# Side-chain substitutions in a minibinder against a YbjN domain-containing protein

A tyrosine on a loop, next to a histidine, was the landmark of this site on the target, a YbjN domain-containing protein from Aliiroseovarius. Nearby ran a helix that mixed glutamates with hydrophobic and small polar residues. The binder was a 93-residue minibinder, and each trial made substitutions in the best design so far, called the parent. Every structure and outcome here came from computed predictions of the interface, and no affinity was measured.

Target sequence: MCAIALAAFTAGGALAQNITAADPQSLMNFFADEGAPAKLDVDNVGDPLIEMKHYGTEFAVYFYGCDDGKSCDAIQFFSGYSTDGKTPIATINVWNRENRYGRAYLTDEGNARVEYDVYTGADGITREDFAEVFEMWLSVMGQFEKHIDW

Starting binder sequence: MTDSELFQVSSDLFHIVFMGGKASSEELEALINAFASAYQDLESGEDSSDEDISEEERQHRMQKLRNLAKRMLKSGKLPPEVQERIREVFGIQ

A model of the two together, with the target as the first chain:
């Protein structure tokens, strides 16, 4: 007879980890659960960087608000398209006017970029809410690619 | 359906249902048909052009499509006949 009623079955420490830029591994774990290949790396100023492939589409996750490459508070989903001046600036303006998510621009070389910044803070956001964020980003890429006829 | 085609179909549906995207009834029906067909192909074991996916990957893809289907049903944005078809194809109450 077990006289001690162990309530370990509800161990709160095993609850779903929030996703925070302050812990890049929380994103890496999330992407692994999504079946989205991801590689954790470091960018040219020492901040975390995640390189992504998903359904044959490549994109990056940059980290911002960092203190010496740590304790970051925001991420940016990023996709670049070598459009070589073929995308008119007016097309980019229409995108930004008509789409609530994913800001776009042309580089000086005429290449299109689309970015989606997400503030997480140190406390992060729930896995459920971050899954929505990720699906929104995937939709942004698909819609932007169609918009620029990529 | 290729991975790229499924990605675009899923992107279009998400945009229309959740992000204020516009579609005619015909466009929505075509997207729903493609989405349902991709799921049925995975469910039946019939191969697309990418025949080398593992059983684990196949189940993962099926679950992702089923999750999107459930979310679209909860949105209230789909016509009733589309909702009924999605429930039948994806096995959702």
């Amino acid at each position: 007879m077990c006289a001690i009623a162990l309530a370990a079955f509800t161990a709160g420490g095993a609850l779903a980890q929030n996703i925070t830029a302050a812990d890049p591994q929380s994103l890496m774990n999330f992407f692994a659960d999504e079946g989205a290949p991801a590689k954790l790396d470091v960018d040219n100023v020492g901040d975390p960087l995640i390189e992504m492939k998903h359904y044959g589409t490549e994109f990056a996750v940059y980290f911002y608000g960092c203190d010496d490459g740590k304790s970051c508070d925001a991420i940016q989903f990023f996709s670049g398209y070598s459009t070589d001046g073929k995308t008119p600036i007016a097309t980019i303006n229409v995108w930004n006017r008509e789409n609530r998510y994913g800001r776009a621009y042309l580089t000086d070389e005429g290449n299109a970029r689309v970015e989606y910044d997400v503030y997480t803070g140190a406390d992060g956001i729930t896995r459920e809410d971050f899954a929505e964020v990720f699906e929104m980003w995937l939709s942004v890429m698909g819609q932007f690619e169609k918009h620029i006829d990529w | 359906m290729t991975d790229s085609e499924l990605f675009q179909v899923s992107s279009d549906l998400f945009h229309i249902v959740f992000m204020g995207g516009k579609a005619s009834s015909e466009e929505l029906e075509a997207l729903i048909n493609a989405f349902a067909s991709a799921y049925q192909d995975l469910e039946s074991g019939e191969d697309s052009s990418d025949e080398d996916i593992s059983e684990e990957e196949r189940q993962h893809r099926m679950q992702k499509l089923r999750n999107l289907a459930k979310r679209m049903l909860k949105s209230g944005k789909l016509p009733p006949e589309v909702q009924e078809r999605i429930r039948e194809v994806f096995g959702i109450q």

## Trial 1: Q8E/M19F

Predicted affinity fell with Q8E/M19F. The pair put a negative charge in place of Gln8 in the binder's first helix and a rigid aromatic ring in place of the flexible Met19 in a loop. Neither the starting design nor this variant could be placed reliably on the target, so no contacts explained the decline, and neither substitution could be blamed alone. The starting design remained the parent.

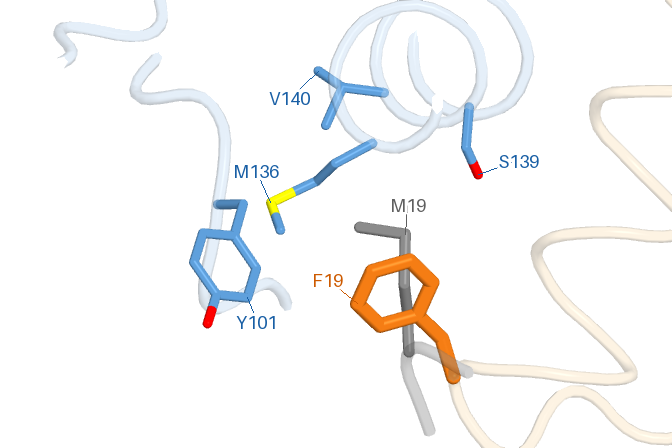
M19F is shown with the old side chain in gray, the new one in orange, and target residues Tyr101, Met136, Ser139 and Val140 in blue. Dashes in these pictures mark polar contacts in a single prediction; some don't hold up in repeat predictions, and the text doesn't count them.

## Trial 2: D3Y/H60K

D3Y/H60K was also expected to reduce affinity. Binder Asp3, in helix 1, traded its carboxylate for a bulky phenol, while His60, in helix 3, became a lysine. Both substitutions made the binder more positive, which might seem suitable for a site rich in acidic residues. The binding geometry was still unresolved, however, leaving the result unexplained, and the pair was dropped.

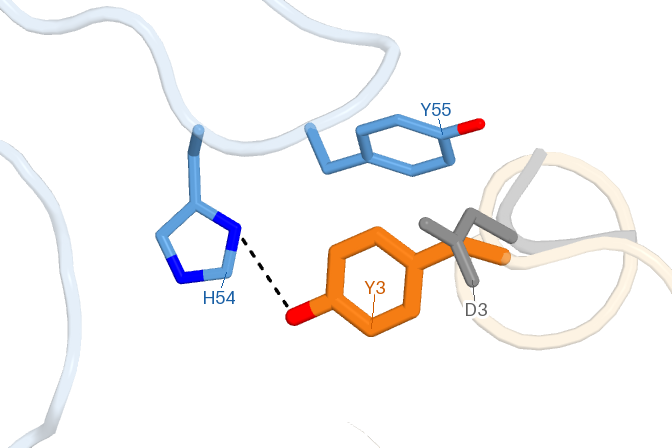
D3Y is shown with target residues His54 and Tyr55.

## Trial 3: K64F

With K64F, the modelled interface improved. Where the design with Lys64 had lacked a well-defined position, the binder now settled on the target. The new Phe64, in helix 3, lay against target His54 and the loop tyrosine, Tyr55, as well as Glu135 and Leu138 on the target helix.

Burying a lysine's charge is costly, whereas a phenyl ring readily leaves water for aromatic and aliphatic neighbors. That difference probably favored phenylalanine here. The K64F variant became the parent.

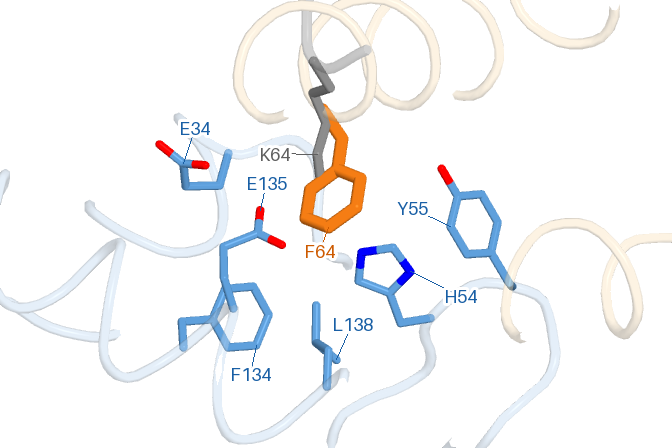
K64F is shown among target residues Glu34, His54, Tyr55, Phe134, Glu135 and Leu138.

## Trial 4: D3L/S11H

Predicted affinity fell sharply with D3L/S11H, both in helix 1. In the parent, binder Asp3 rested on target Tyr55. Binder Ser11 sat against target Ser139 and Gly142 and formed hydrogen bonds with Ser139 and Gln143, involving both side-chain and backbone atoms.

With leucine and histidine in these places, the binder no longer had a dependable placement. Crowding at position 11 was a plausible cause, but this trial alone could not separate the substitutions. Neither was kept.

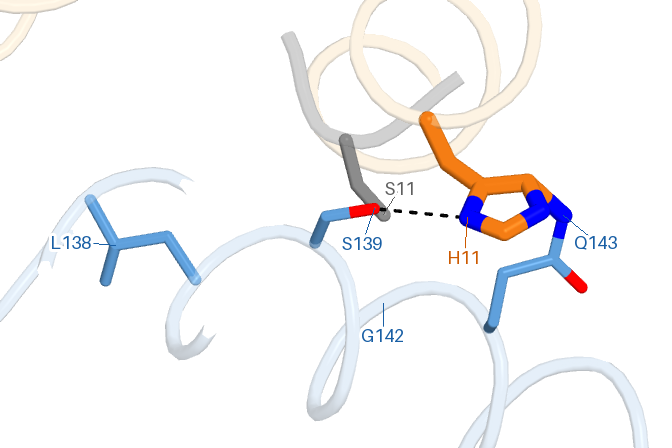
S11H is shown with target residues Leu138, Ser139, Gly142 and Gln143.

## Trial 5: H60D

H60D left predicted affinity about the same. In binder helix 3, aspartate lay against Gly35 in a target loop, just as histidine had. Nearby, binder Phe64 exchanged its contact with target Glu135 for one with Glu34, and binder Asn67 gained a hydrogen bond to the backbone of target Asp33. These rearrangements brought no net benefit, and the parent kept His60.

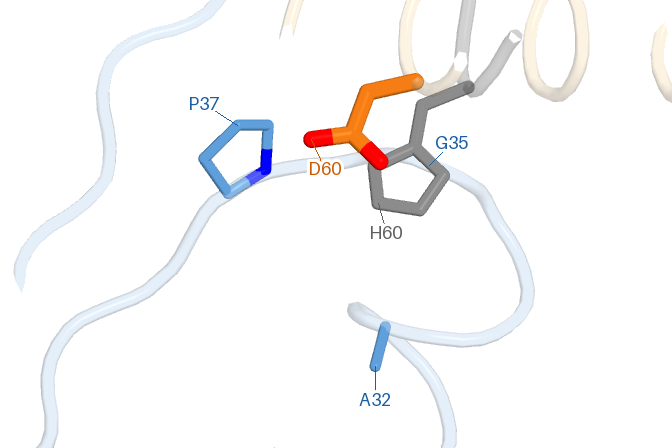
H60D is shown beside target residues Ala32, Gly35 and Pro37.

## Trial 6: S11H

With S11H alone, the modelled interface deteriorated severely. The hydrogen bonds from binder Ser11 to target Ser139 and Gln143 gave way to a complex with no reliable arrangement. S11H was therefore sufficient to cause a loss like that in trial 4, although the effect of D3L remained unknown.

Target Gly142 has no side chain, so a neighboring helix can approach closely. Serine can fit such a gap and still form hydrogen bonds, whereas an imidazole ring was probably too large. Ser11 stayed.

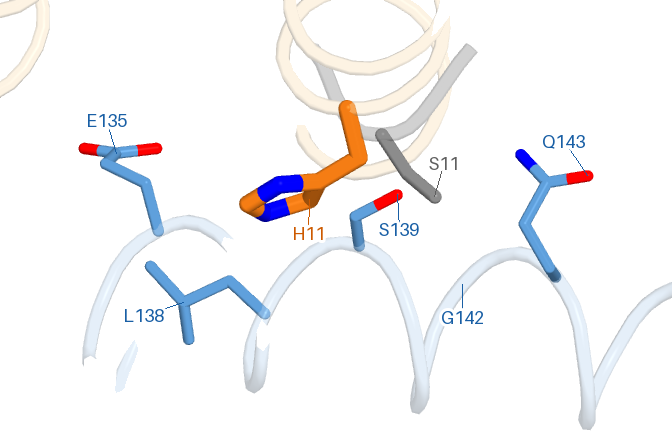
S11H is shown with target residues Glu135, Leu138, Ser139, Gly142 and Gln143.

## Trial 7: F7Q

F7Q made little difference to predicted affinity. Phe7, in binder helix 1, had touched target Tyr55, Met141 and Gly142, and glutamine retained only Tyr55. Binder Gln8 also lost contact with target Gly142, as did binder Phe64 with target Tyr55. The thinner contacts did not explain the level outcome, which suggested that an aromatic ring was not essential here. The parent was unchanged.

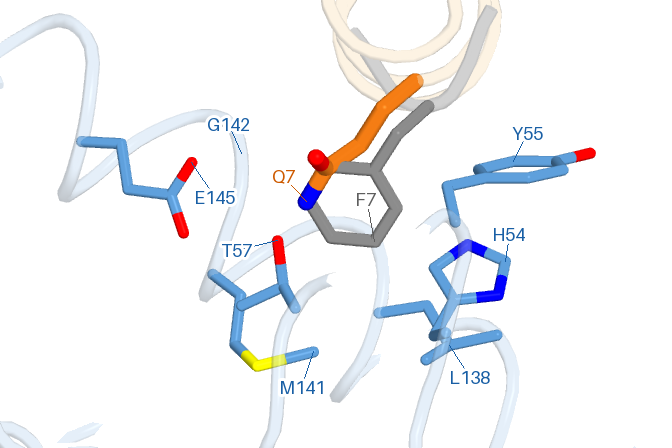
F7Q is shown among target residues including Tyr55, Met141 and Gly142.

## Trial 8: F64M

Predicted affinity held roughly steady with F64M. The binder's phenylalanine had nestled against target His54, Tyr55, Glu135 and Leu138, while methionine only grazed Glu34, Phe134 and Leu138. Binder Asp3 also lost its contact with target Tyr55.

Taken with trial 3, this suggested that a sizeable uncharged, hydrophobic side chain mattered more at position 64 than the exact contacts of the ring. Phe64 was retained.

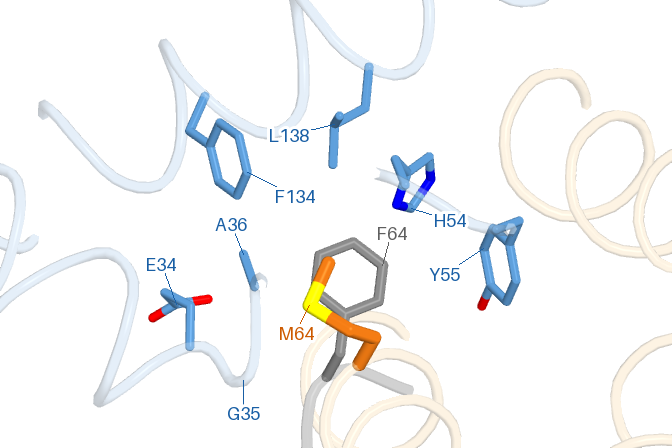
F64M is shown with target residues including Glu34, His54, Tyr55, Phe134 and Leu138.

## Trial 9: F7I

The modelled interface deteriorated with F7I. Binder Phe7 had spanned target Tyr55, Met141 and Gly142, but the isoleucine variant could not be positioned with any certainty. Since polar glutamine had been tolerated, hydrophobicity alone seemed a poor guide to this position. Isoleucine branches next to the backbone and has less reach than either phenylalanine or glutamine, so its shape may have been the problem. The substitution was set aside.

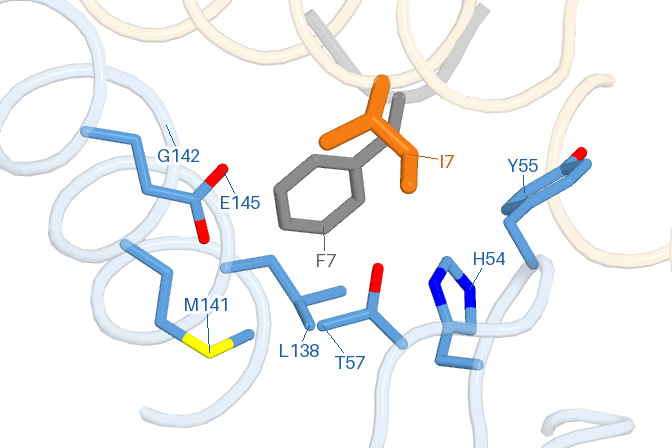
F7I is shown near target residues including His54, Tyr55, Met141 and Gly142.

## Trial 10: F7D

F7D was likewise expected to reduce affinity. The contacts of binder Phe7 with the target's tyrosine loop and helix were again replaced by an uncertain complex. Aspartate is short, and its charge may have been unwelcome near target Met141 and Glu145. One reading fitted all the variants at position 7: it preferred a neutral side chain with some length and no branch beside the backbone. The parent kept Phe7.

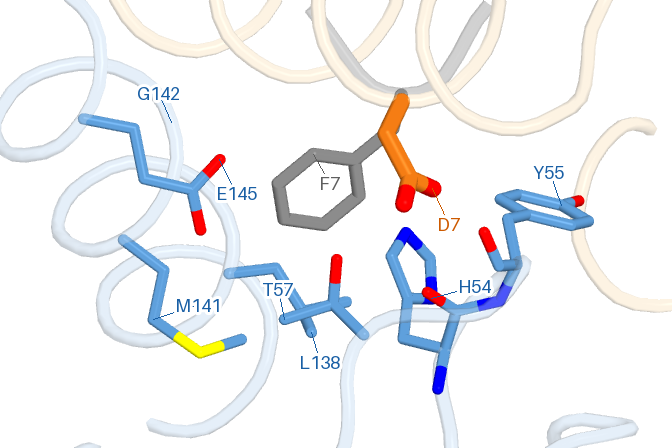
F7D is shown with target residues including Tyr55, Met141, Gly142 and Glu145.

## Trial 11: F14P

After F14P, predicted affinity was essentially unchanged. Phe14, in binder helix 1, had covered target Glu135, Met136 and Ser139, whereas proline merely brushed Glu135. Elsewhere, binder Phe7 reached target Thr57 and Glu145, and binder Ser10 gained a hydrogen bond to target His54. Binder Gln8 lost target Gly142, and binder Ser11 lost its packing and its own backbone's hydrogen bond with target Ser139.

Proline usually disturbs a helix, so the tolerance was surprising. Perhaps the ring had contributed little, or the new contacts compensated. Proline was not carried forward.

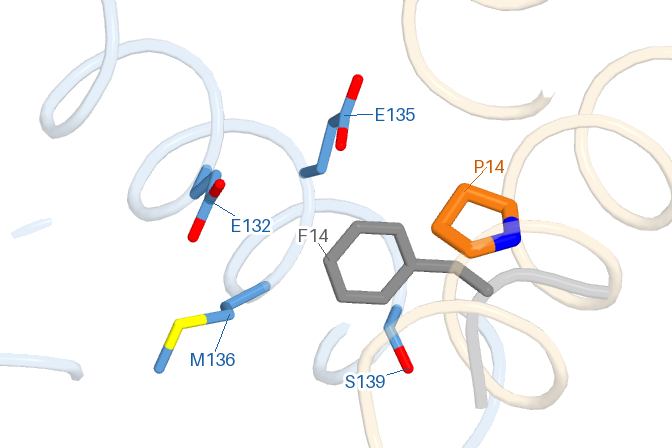
F14P is shown with target residues Glu132, Glu135, Met136 and Ser139.

## Trial 12: F14Q

Predicted affinity rose with F14Q. Where binder Phe14 had offered only packing, Gln14 formed hydrogen bonds to target Glu135 and the backbone of Ser139, while lying against Leu138 and Ser139. Binder Ser11 gained a hydrogen bond to the backbone of target Leu138, and binder Phe18 met target Glu132 and Glu135. Binder Gln8 and Ser11 lost the same contacts as in trial 11.

Replacing the ring with proline had not helped, so the gain probably came from what glutamine added: an amide able to pair with polar groups on the target helix. This variant became the parent.

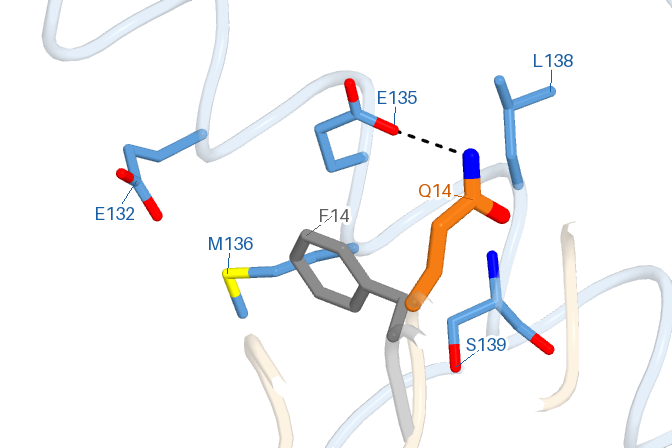
F14Q is shown with target residues Glu132, Glu135, Met136, Leu138 and Ser139.

## Trial 13: H60D/Q63K

The helix 3 pair H60D/Q63K was expected to enhance affinity. Binder Asp60 lay against target Gly35 and Pro37, as His60 had. Binder Lys63 preserved the glutamine's contacts with target Glu34 and Gly35 and its hydrogen bond to the Ala32 backbone, but lost the one to the Asp33 backbone.

These contacts did not account for the gain. Lysine may have suited the negative charge of target Asp33 and Glu34, although it formed no salt bridge. H60D had been neutral in an earlier parent, but Q63K was never tried alone, so the credit belonged to the pair. Both were carried forward.

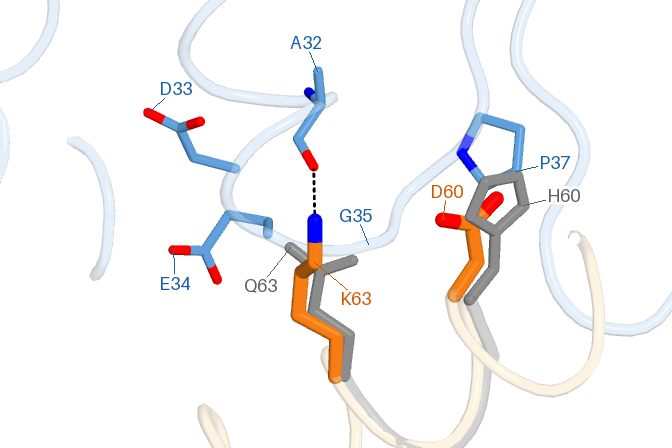
H60D/Q63K is shown with target residues Ala32, Asp33, Glu34, Gly35 and Pro37.

## Trial 14: L6V

L6V improved the modelled interface. At this position in binder helix 1, leucine and valine both leaned on target Tyr55. Binder Lys63 gained contact with target Asp33, while binder Phe7 lost target Gly142 and binder Phe64 lost target Tyr55. The smaller side chain may have let the helices settle differently, but the contacts offered no clear explanation. Val6 joined the parent.

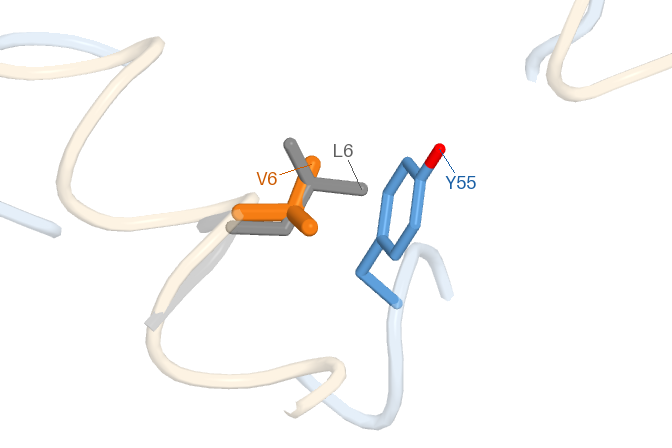
L6V is shown beside target Tyr55.

## Trial 15: S10L

With S10L, predicted affinity rose. Ser10, in binder helix 1, had made no consistent contact in the parent, whereas leucine reached target Tyr55. Binder Phe7 regained target Gly142, and binder Ser11 added hydrogen bonds from its own backbone to target Ser139 and from its side chain to the backbone of target Gln143. Leucine probably helped by covering more of the tyrosine ring, and it also favors a helix more than serine does. The substitution was kept.

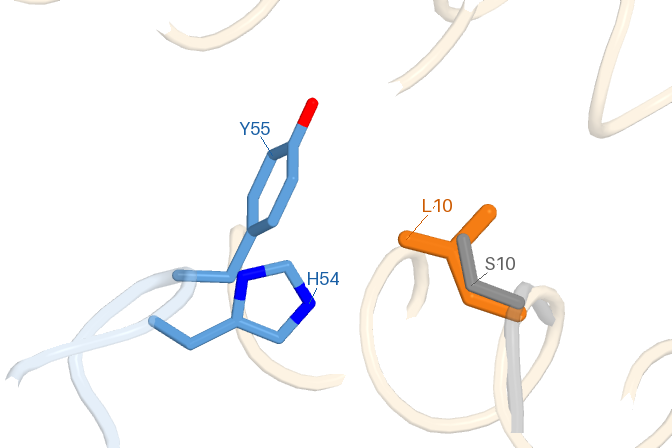
S10L is shown with target residues His54 and Tyr55.

## The final design: L6V/S10L/F14Q/H60D/Q63K/K64F

The best design in the series was the product of trial 15. Its interface was predicted with confidence, and it ranked far above the start.

Final binder sequence: MTDSEVFQVLSDLQHIVFMGGKASSEELEALINAFASAYQDLESGEDSSDEDISEEERQDRMKFLRNLAKRMLKSGKLPPEVQERIREVFGIQ

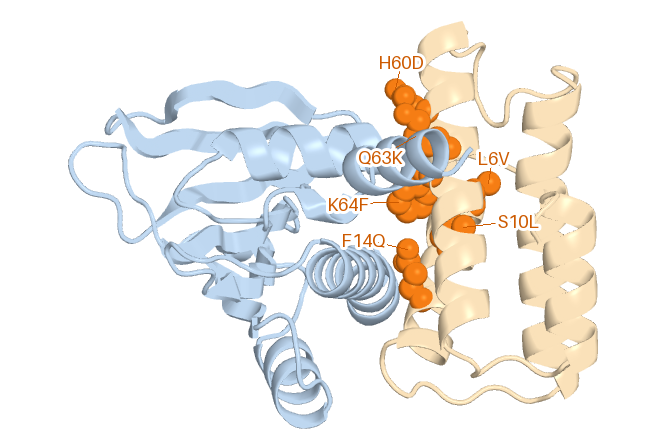
The whole final complex is shown with the target in pale blue, the binder in pale orange, and the side chains that differ from the start as orange spheres.

## What this target wanted from a binder

The predictions favored hydrophobic side chains around target His54, Tyr55 and Leu138: valine at binder position 6, leucine at 10, and phenylalanine at 7 and 64. Glutamine at 7 and methionine at 64 were tolerated. Along the target helix from Glu135 to Gln143, they favored hydrogen bonding through a small serine at binder position 11 and a glutamine at 14. Near target Gly35, they preferred binder Asp60 and Lys63 together.

Other contacts in the final model were not tested individually. Binder Met19 lay against target Tyr101, Met136 and Val140. Salt bridges joined binder Asp12 to target Lys146, binder Arg71 to target Glu34 and Glu135, and binder Lys74 to target Glu128.

The predictions disfavored lysine at binder position 64, isoleucine or aspartate at 7, and most strongly histidine at 11, where the binder passed close to target Gly142.